The target is phosphoglycolate phosphatase from Magnetococcaceae. Everything said here about structure or binding is computed; nothing has been measured.

Target sequence: MTSEYALVIFDCDGTLVDSQGGIARVLNLALEEAGLPTVSHAQAGAIVGLSLDQAALALLPEASAEQRQQVVDAYRRIYRTMADDKLLQHPLFPGVRETLEQLKSAGVTLAVATGKSMAGMQRTIAEHHLEGLFTLVKTADCAPSKPHPGMVQQILDATLIPAALTLMVGDTTFDMDMGRAAGVDTCAFPSGCHPQELLERCRPTHWIAEIPQVLSLKPVRG

Starting binder, the first baseline: MFTESTRKLVERRVELLEKRPNAAAVQLAVIILLYLKDELGIDPSSEEFRRRASEIFDEIIDRLGLSEEEKEELRKLFEEVRKRVIKKYGN

Modelled complex:
Amino acid sequence: MTSEYALVIFDCDGTLVDSQGGIARVLNLALEEAGLPTVSHAQAGAIVGLSLDQAALALLPEASAEQRQQVVDAYRRIYRTMADDKLLQHPLFPGVRETLEQLKSAGVTLAVATGKSMAGMQRTIAEHHLEGLFTLVKTADCAPSKPHPGMVQQILDATLIPAALTLMVGDTTFDMDMGRAAGVDTCAFPSGCHPQELLERCRPTHWIAEIPQVLSLKPVRG
Amino acid sequence: MFTESTRKLVERRVELLEKRPNAAAVQLAVIILLYLKDELGIDPSSEEFRRRASEIFDEIIDRLGLSEEEKEELRKLFEEVRKRVIKKYGN
């Protein structure tokens, strides 16, 4: 008899939705407005998990505090304007909807553990027509932030599903460390937000190059 | 015997047991255990709860073409879920 996961928990940004490009675009517009050099897609990805203030500090260590604040303020304004005008593209990664649908159809419980607010995650669900796929969504609004295991622990408690049959899928060391601290298997999807060598240090249970590969993953700890 | 709504949930999970036995078995265990707690009002910490839950689960899995080793693996998963139900709802 083949062992398989009964619960799969996904991060959202950088795992379900390819938001790095949209973030990079807004960041670069903010940098240009401030008269500062733009950053590569990879540089933008490296800071996606940080607060905006920390991202500015990481990207602009030689800039004055005033210049960093100017970039932060411009980013917030440009992001809101472009989001309101529907000019930001945060597409699903290839195969995400089909994978979620196939997992759900196979009786796998689906959940989200995200740094987004609940409102942000609800917007993403609506934009991509993901209604009804997730049994449970945990956000920064309702649990301690990654890499603390709290979001995963709350999902395990609510679903009653054993940790040994649970997989955390994400793209950052924050996701890997959160899952490991909760005692679940981890799956690294190196979508570009965190360098592969940093993810390797977290010793993930599985690696995937594309989200549909989740369909074939098996528990190791069971 | 289950209520009609619980029977439909059970039947759906039984249909999946041949293809994805671990995921379906865990979800089936949750359905059975919550039925005993919520619909029949049986104390999750009681011996009656354990006995009746095991009997229902065994009846379902014994009808499958699984080896005794495979059935024992599913019983271990059932026990893990039962312990979680007791921890969450028992006294």
């Amino acid at each position: 008899m083949t062992s398989e996961y009964a619960l799969v928990i996904f991060d959202c940004d950088g795992t379900l939705v390819d938001s790095q490009g949209g973030i990079a675009r807004v960041l670069n517009l903010a940098l240009e407005e401030a008269g500062l050099p733009t950053v590569s897609h990879a540089q933008a990805g490296a800071i996606v998990g940080l607060s905006l203030d920390q991202a500015a500090l990481a990207l602009l260590p030689e800039a004055s505090a005033e210049q960093r604040q100017q970039v932060v303020d411009a980013y917030r304004r440009i992001y809101r304007t472009m989001a309101d005008d529907k000019l930001l593209q945060h597409p699903l990664f290839p195969g995400v909807r089909e994978t979620l649908e196939q997992l759900k159809s196979a009786g796998v419980t689906l959940a989200v553990a995200t740094g987004k607010s609940m409102a942000g995650m609800q917007r993403t669900i609506a934009e991509h027509h993901l209604e009804g796929l997730f049994t449970l969504v945990k956000t920064a609004d309702c649990a301690p932030s990654k890499p603390h295991p709290g979001m995963v622990q709350q999902i395990l408690d609510a679903t009653l599903i054993p940790a040994a049959l649970t997989l955390m899928v994400g793209d950052t060391t924050f996701d890997m460390d959160m899952g490991r601290a909760a005692g679940v298997d981890t799956c690294a999807f190196p979508s570009g937000c965190h360098p592969q060598e940093l993810l390797e240090r977290c010793r993930p249970t599985h690696w995937i190059a594309e989200i549909p590969q989740v369909l074939s993953l098996k528990p190791v700890r069971g | 015997m289950f209520t009609e709504s619980t029977r439909k949930l059970v039947e759906r999970r039984v249909e999946l047991l041949e293809k994805r036995p671990n995921a379906a078995a865990v979800q089936l265990a949750v359905i059975i255990l919550l039925y005993l707690k919520d619909e029949l009002g049986i104390d999750p910490s009681s011996e009656e709860f354990r006995r009746r839950a095991s009997e229902i689960f065994d009846e379902i899995i014994d009808r499958l073409g699984l080896s005794e080793e495979e059935k024992e693996e599913l019983r271990k998963l059932f026990e893990e879920v039962r312990k979680r139900v007791i921890k969450k709802y028992g006294n």

## Variant 1: position 84

How would you describe the impact of arginine 84 to asparagine on binding?

Prediction: positive, most likely, by a plain margin. Position 84 is on the binder's helix 4. The arginine lies against the target's Leu160, Ile161 and Pro162. The asparagine touches only Leu160, but its side chain also hydrogen-bonds to that residue's backbone. A likely reason is that a small polar side chain can satisfy the backbone there without placing a bulky charge over nonpolar residues. Asn84 joins the baseline.

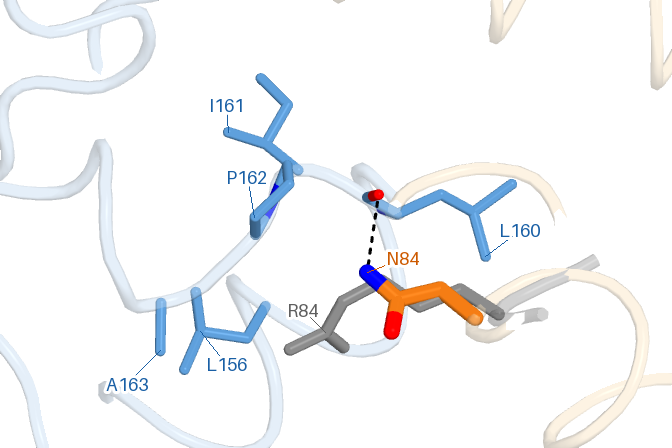
Arginine 84 to asparagine, with the old side chain in gray, the new one in orange and the target's Leu156, Leu160, Ile161, Pro162 and Ala163 in blue. Throughout, dashed lines are the polar contacts of just the one model drawn; the text follows the consensus of the predictions, so the two can differ.

## Variant 2: position 16

We would like to know, if possible, whether the leucine 16 to methionine variant should be considered a downgrade from the baseline.

Prediction: no, essentially a lateral move. Residue 16, on helix 1, rests on the target's Ala106 before and after the substitution. Both side chains are nonpolar and similar in size, which probably explains the tie. Small shifts appear nearby: the binder's Asn22 gains contacts with Glu4 and Leu165, while Ala23 loses its packing on Glu4. The baseline keeps Leu16.

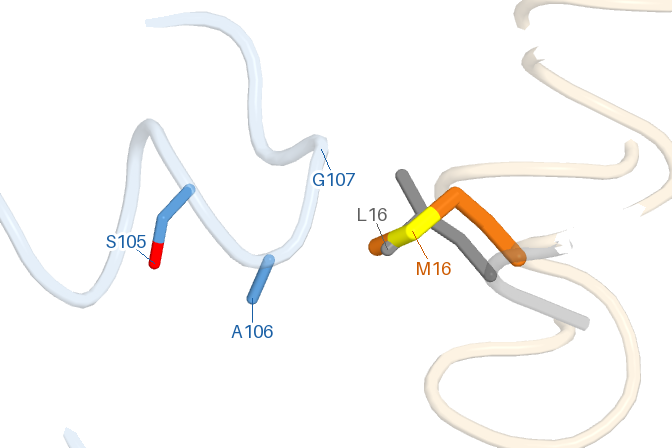
Leucine 16 to methionine, beside the target's Ser105, Ala106 and Gly107.

## Variant 3: positions 20, 22 and 81

Would a variant with arginine 20 to aspartate, asparagine 22 to aspartate and valine 81 to isoleucine outcompete the baseline for the target?

Prediction: no, plausibly it would lose. Arg20, in the loop before helix 2, packs on the target's Glu4 and Ala106 and hydrogen-bonds to the backbone of Leu215. Asn22, at the start of helix 2, packs on Glu4, and its backbone hydrogen-bonds to that residue. Neither aspartate keeps a steady contact. On helix 4, residue 81 moves from Pro162 to Leu160, and the whole binder sits differently. Two new negative charges near Glu4 may repel it, but the three substitutions cannot be judged separately. None is kept.

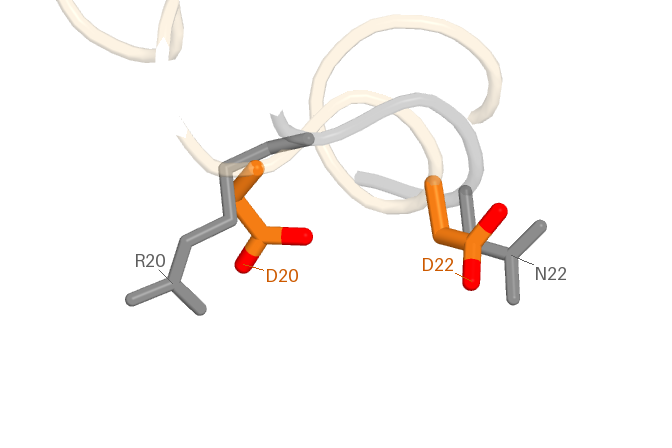
Arginine 20 to aspartate and asparagine 22 to aspartate, the old binder laid onto the new pose, with no target residue close enough to be drawn.

## Variant 4: position 30

How would you describe the impact of valine 30 to tyrosine on binding?

Prediction: negative, most likely, and strongly so. Residue 30 faces the target's Leu160 from helix 2, and the tyrosine still touches it. The losses are in its neighbors: the binder's Gln27 no longer hydrogen-bonds to Thr109, and Leu34 comes away from Leu160. Asn22 gains contacts with Glu4 and Leu165, but these do not make up for it. The tyrosine is probably too large for this spot. Val30 stays in the baseline.

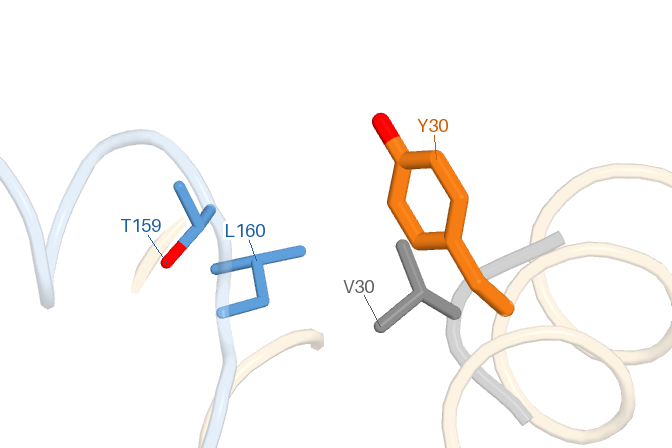
Valine 30 to tyrosine, beside the target's Thr159 and Leu160.

## Variant 5: position 88

We would like to know, if possible, whether the lysine 88 to glutamate variant should be considered a downgrade from the baseline.

Prediction: yes, a downgrade. Near the end of helix 4, the lysine side chain hydrogen-bonds to the backbone of the target's Asp157 and packs on Asp157 and Leu160. The glutamate still packs on Leu160 but loses that hydrogen bond. It also brings a negative charge close to the negative Asp157, and repulsion between them is the likely cause. The baseline retains Lys88.

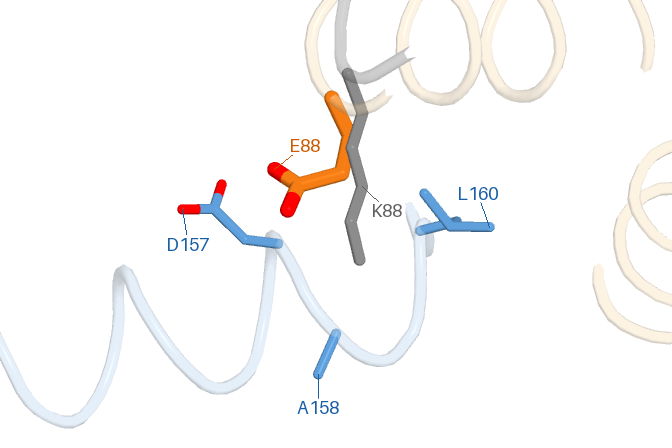
Lysine 88 to glutamate, beside the target's Asp157, Ala158 and Leu160.

## Variant 6: position 84 again

Would the asparagine 84 to aspartate variant outcompete the baseline for the target?

Prediction: no, plausibly it would lose, and by a wide margin. Asn84 hydrogen-bonds to the backbone of the target's Leu160 and packs on the same residue. With aspartate, the model cannot place the binder reliably, so there are no new contacts to compare. The two side chains are nearly the same size, so the added negative charge is the likeliest culprit. Asn84 remains.

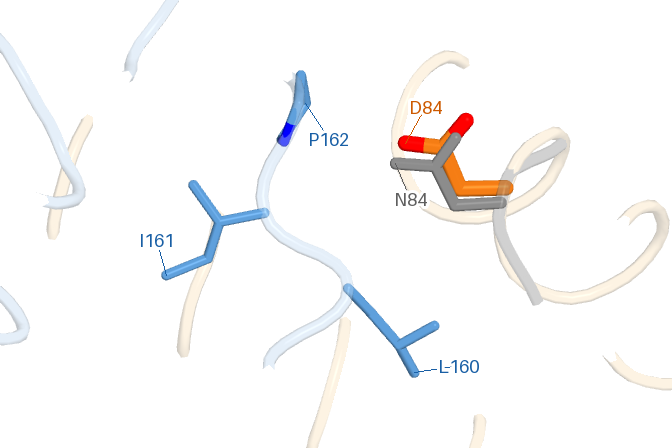
Asparagine 84 to aspartate, beside the target's Leu160, Ile161 and Pro162.

## Variant 7: position 20

How would you describe the impact of arginine 20 to tyrosine on binding?

Prediction: positive, most likely, by a plain margin. The tyrosine keeps the packing on the target's Ala106 but gives up Glu4 and the hydrogen bond to the backbone of Leu215. Nearby, the binder's Asn22 gains a side-chain hydrogen bond to the backbone of Glu4 and packing on Leu165, while Leu16 and Ala23 each lose a contact. An aromatic ring may suit Ala106 better than a charged chain does, though the contacts alone do not settle it. Tyr20 enters the baseline.

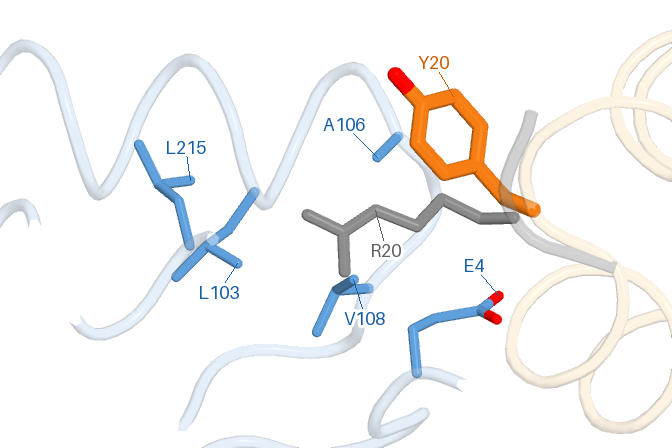
Arginine 20 to tyrosine, beside the target's Glu4, Leu103, Ala106, Val108 and Leu215.

## Variant 8: position 16 again

We would like to know, if possible, whether the leucine 16 to methionine variant, now made alongside Tyr20, should be considered a downgrade from the baseline.

Prediction: no, essentially a lateral move. Leu16 now only grazes the target's Ser105, Ala106 and Gly107. Methionine packs more firmly on Ala106, but the binder's Ala23 loses its contact with Ala6. One nonpolar side chain again replaces another of similar size, so little probably changes overall. Leu16 stays.

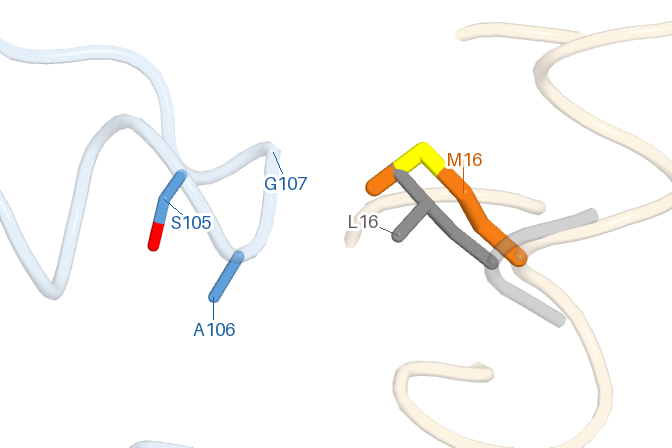
Leucine 16 to methionine, beside the target's Ser105, Ala106 and Gly107.

## Variant 9: positions 20, 22 and 26

Would a variant with tyrosine 20 to aspartate, asparagine 22 to aspartate and valine 26 to tyrosine outcompete the baseline for the target?

Prediction: no, plausibly it would lose, and heavily. In the baseline, Tyr20 covers the target's Ala106, Asn22 bonds with Glu4 and packs on Leu165, and Val26, on helix 2, nestles against Ala6, Ile161 and Pro162. The variant has no dependable pose, so its contacts cannot be read. New negative charge near Glu4 and extra bulk at position 26 could both contribute, but the trio does not show how much each matters. The baseline is unchanged.

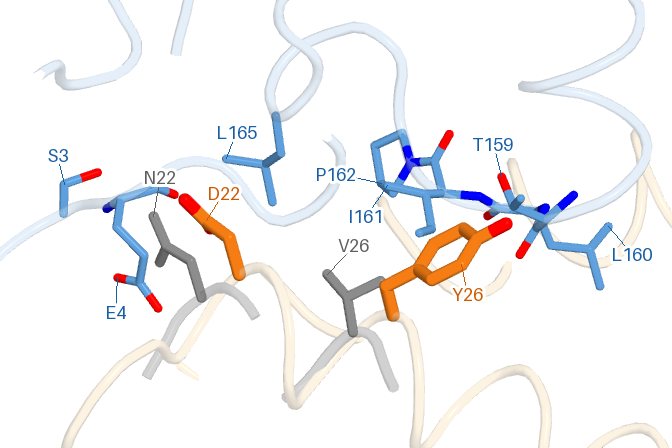
Valine 26 to tyrosine and asparagine 22 to aspartate, the variant laid onto the earlier design's pose, beside the target's Ser3, Glu4, Thr159, Leu160, Ile161, Pro162 and Leu165.

## Variant 10: position 26

How would you describe the impact of valine 26 to leucine on binding?

Prediction: negative, most likely, and severely so. Val26 packs on the target's Ala6, Ile161 and Pro162. Leucine is just as nonpolar and only slightly larger, yet the model loses confidence in how the binder sits. This suggests a tight fit with little room for a longer side chain. Val26 is retained.

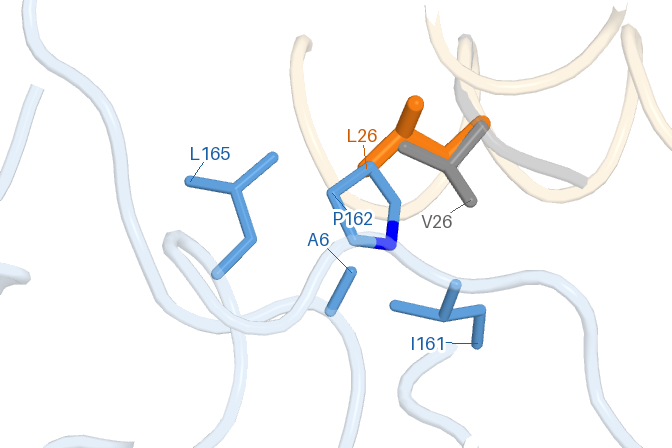
Valine 26 to leucine, beside the target's Ala6, Ile161, Pro162 and Leu165.

## Variant 11: position 30

We would like to know, if possible, whether the valine 30 to alanine variant should be considered a downgrade from the baseline.

Prediction: yes, a downgrade. The valine packs on the target's Leu160, while the alanine makes no steady contact with the target. Alanine is probably too small to reach Leu160 well. Val30 remains in the baseline.

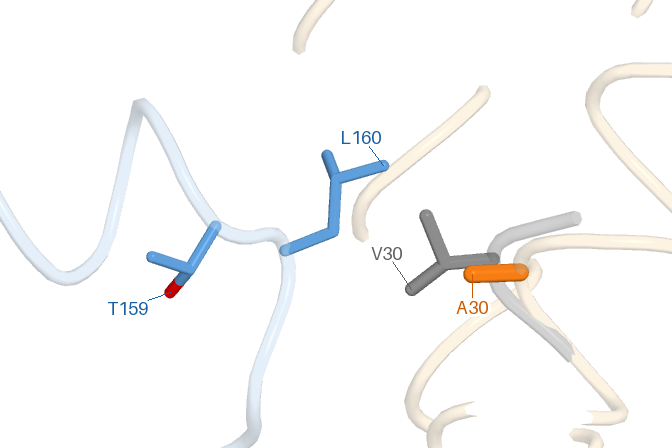
Valine 30 to alanine, beside the target's Thr159 and Leu160.

## Variant 12: position 21

Would the proline 21 to lysine variant outcompete the baseline for the target?

Prediction: no, plausibly it would lose. Pro21, at the start of helix 2, packs on the target's Met1. The lysine finds no steady partner, and the binder's Ala23 also loses its contact with Ala6. Replacing a nonpolar side chain with a charged one may cost the contact with Met1, though so small a contact may not account for the whole result. Pro21 stays.

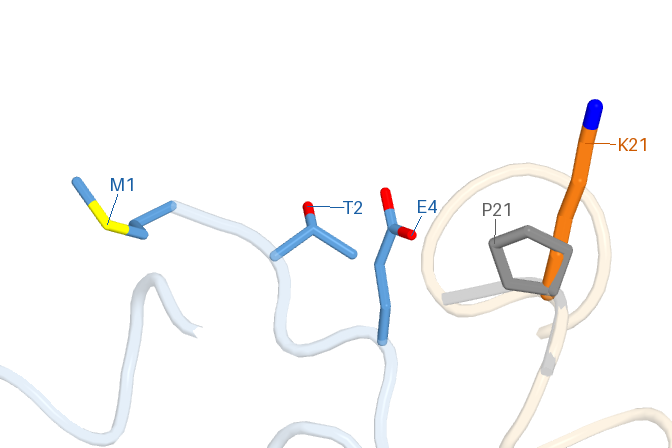
Proline 21 to lysine, beside the target's Met1, Thr2 and Glu4.

## Variant 13: position 22

How would you describe the impact of asparagine 22 to tyrosine on binding?

Prediction: negative, most likely. The tyrosine packs on the target's Met1, Ser3 and Glu4, and the residue's own backbone still hydrogen-bonds to Glu4. What disappears is the asparagine side chain's hydrogen bond to the backbone of Glu4, along with the packing on Leu165. The larger ring probably cannot stand in for the compact polar group. Asn22 is kept.

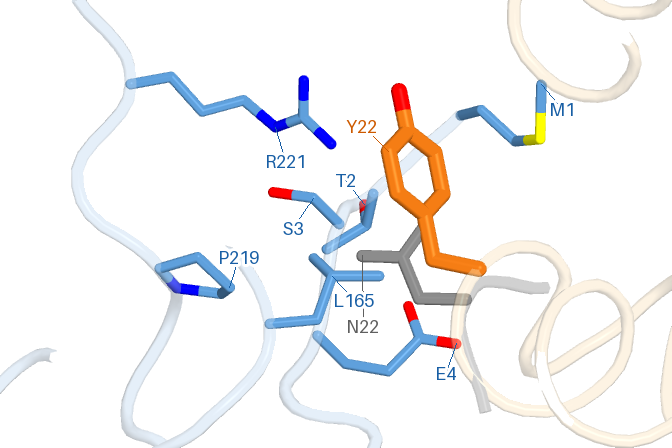
Asparagine 22 to tyrosine, beside the target's Met1, Thr2, Ser3, Glu4, Leu165, Pro219 and Arg221.

## Variant 14: position 26 again

We would like to know, if possible, whether the valine 26 to phenylalanine variant should be considered a downgrade from the baseline.

Prediction: yes, a downgrade, and a large one. Again the valine's place against the target's Ala6, Ile161 and Pro162 is at stake, and again no trustworthy pose results. Phenylalanine is nonpolar, so excess size is the more likely problem. The baseline still carries Val26.

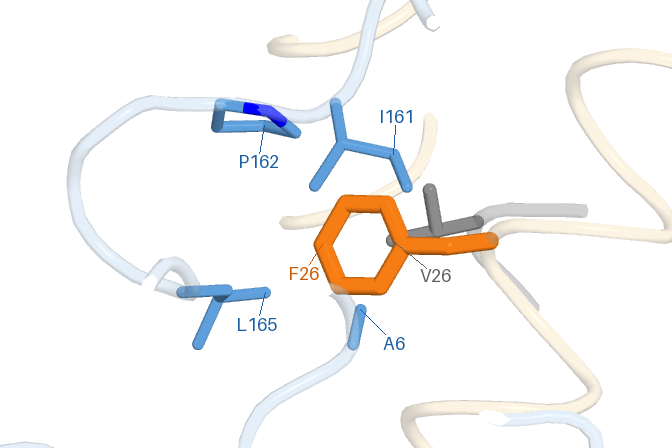
Valine 26 to phenylalanine, beside the target's Ala6, Ile161, Pro162 and Leu165.

## Variant 15: position 23

Would the alanine 23 to glycine variant outcompete the baseline for the target?

Prediction: no, plausibly it would lose. On helix 2, Ala23 packs on the target's Ala6 and Val108, and its backbone hydrogen-bonds to Glu4. Glycine loses that bond and merely brushes Ala6 and Gly107. The binder's Asn22 and Glu73 pick up contacts with Ser3 and Met1, but Val85 lets go of Leu160. Removing even a small methyl group probably leaves too little to pack. Ala23 stays.

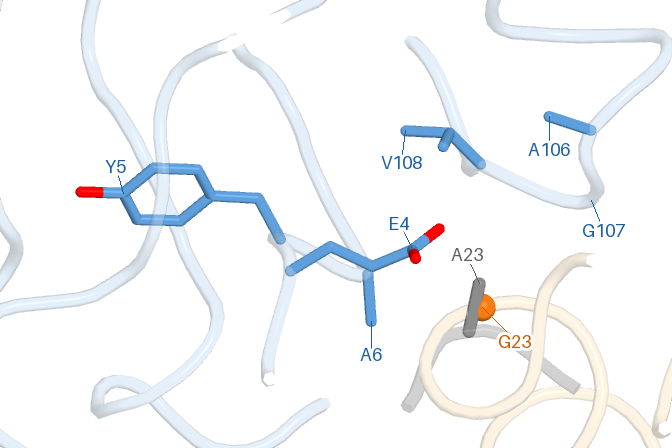
Alanine 23 to glycine, beside the target's Glu4, Tyr5, Ala6, Ala106, Gly107 and Val108.

## Variant 16: positions 30, 77 and 80

How would you describe the combined impact of valine 30 to isoleucine, leucine 77 to isoleucine and glutamate 80 to alanine on binding?

Prediction: positive, most likely, by a plain margin. All three positions keep their target partners: residue 30 on Leu160, and, on helix 4, residue 77 on Leu165 and residue 80 on Pro162. The binder's Tyr89 also gains packing on Leu160. Removing the glutamate's charge beside nonpolar Pro162 may help, but the contacts do not show which substitution matters. All three enter the baseline together.

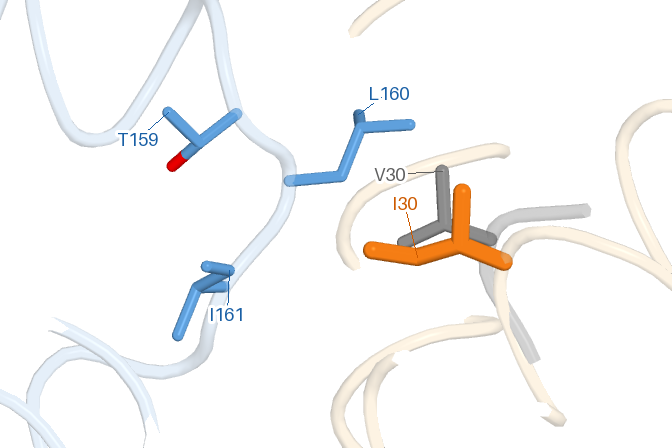
Valine 30 to isoleucine, beside the target's Thr159, Leu160 and Ile161.

## Variant 17: position 21 again

We would like to know, if possible, whether the proline 21 to valine variant should be considered a downgrade from the baseline.

Prediction: yes, a downgrade, and a large one. The proline only skims the target's Thr2. The valine appears to do more, packing on Met1 and forming a backbone-to-backbone hydrogen bond with Thr2. The contacts therefore do not explain the loss. Pro21 is kept.

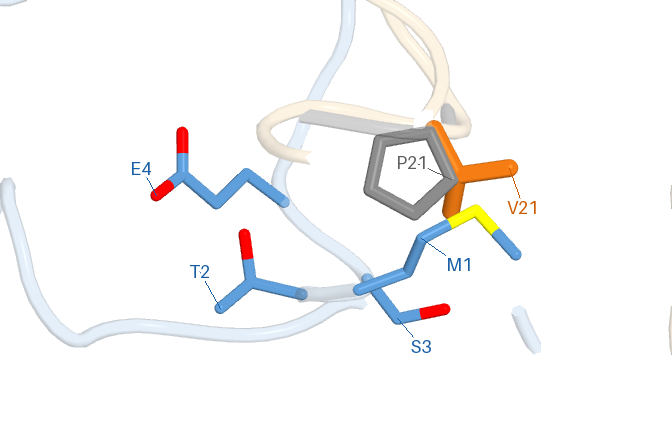
Proline 21 to valine, beside the target's Met1, Thr2, Ser3 and Glu4.

## The best design

The best design overall is the baseline set by variant 16. It carries Tyr20, Ile30, Ile77, Ala80 and Asn84, and is predicted to bind far better than the starting binder.

Final binder sequence: MFTESTRKLVERRVELLEKYPNAAAVQLAIIILLYLKDELGIDPSSEEFRRRASEIFDEIIDRLGLSEEEKEELRKIFEAVRKNVIKKYGN

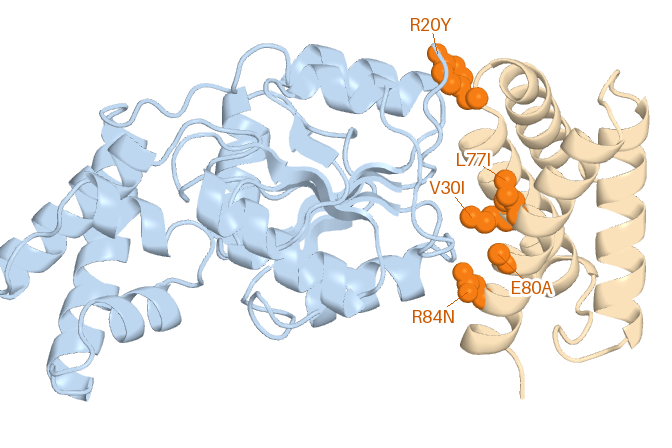
The whole final complex, with the target in pale blue, the binder in pale orange and the side chains that differ from the start as orange spheres.

## What this target wants from a binder

The predictions favor two binder helices, 2 and 4, laid against a largely nonpolar surface that includes the target's Ala6, Leu160, Ile161, Pro162 and Leu165, with polar side chains reaching backbone groups at its edges.

On helix 2, position 26 calls for valine: leucine and phenylalanine each do far worse alone, and tyrosine fails in a trio. Position 30 wants a mid-sized nonpolar side chain. Alanine is too little and tyrosine too much, while isoleucine is accepted as part of a winning set. Position 22 favors asparagine over tyrosine, and position 23 alanine over glycine. Proline is the best choice tried at position 21, for reasons the contacts leave open.

On helix 4, position 84 suits asparagine, better than arginine and far better than aspartate. Position 88 favors lysine over glutamate near Asp157. Isoleucine at 77 and alanine at 80 come with the winning set, so their separate value is unknown.

In the loop, position 20 prefers tyrosine to arginine. Position 16 accepts leucine or methionine equally.

Above all, avoid added negative charge near Glu4, Asp157 and the backbone of Leu160. The evidence is clearest at positions 84 and 88, where single substitutions show the harm; at 20 and 22, aspartate was tried only in combination. Avoid extra bulk at position 26 as well, even when it is nonpolar.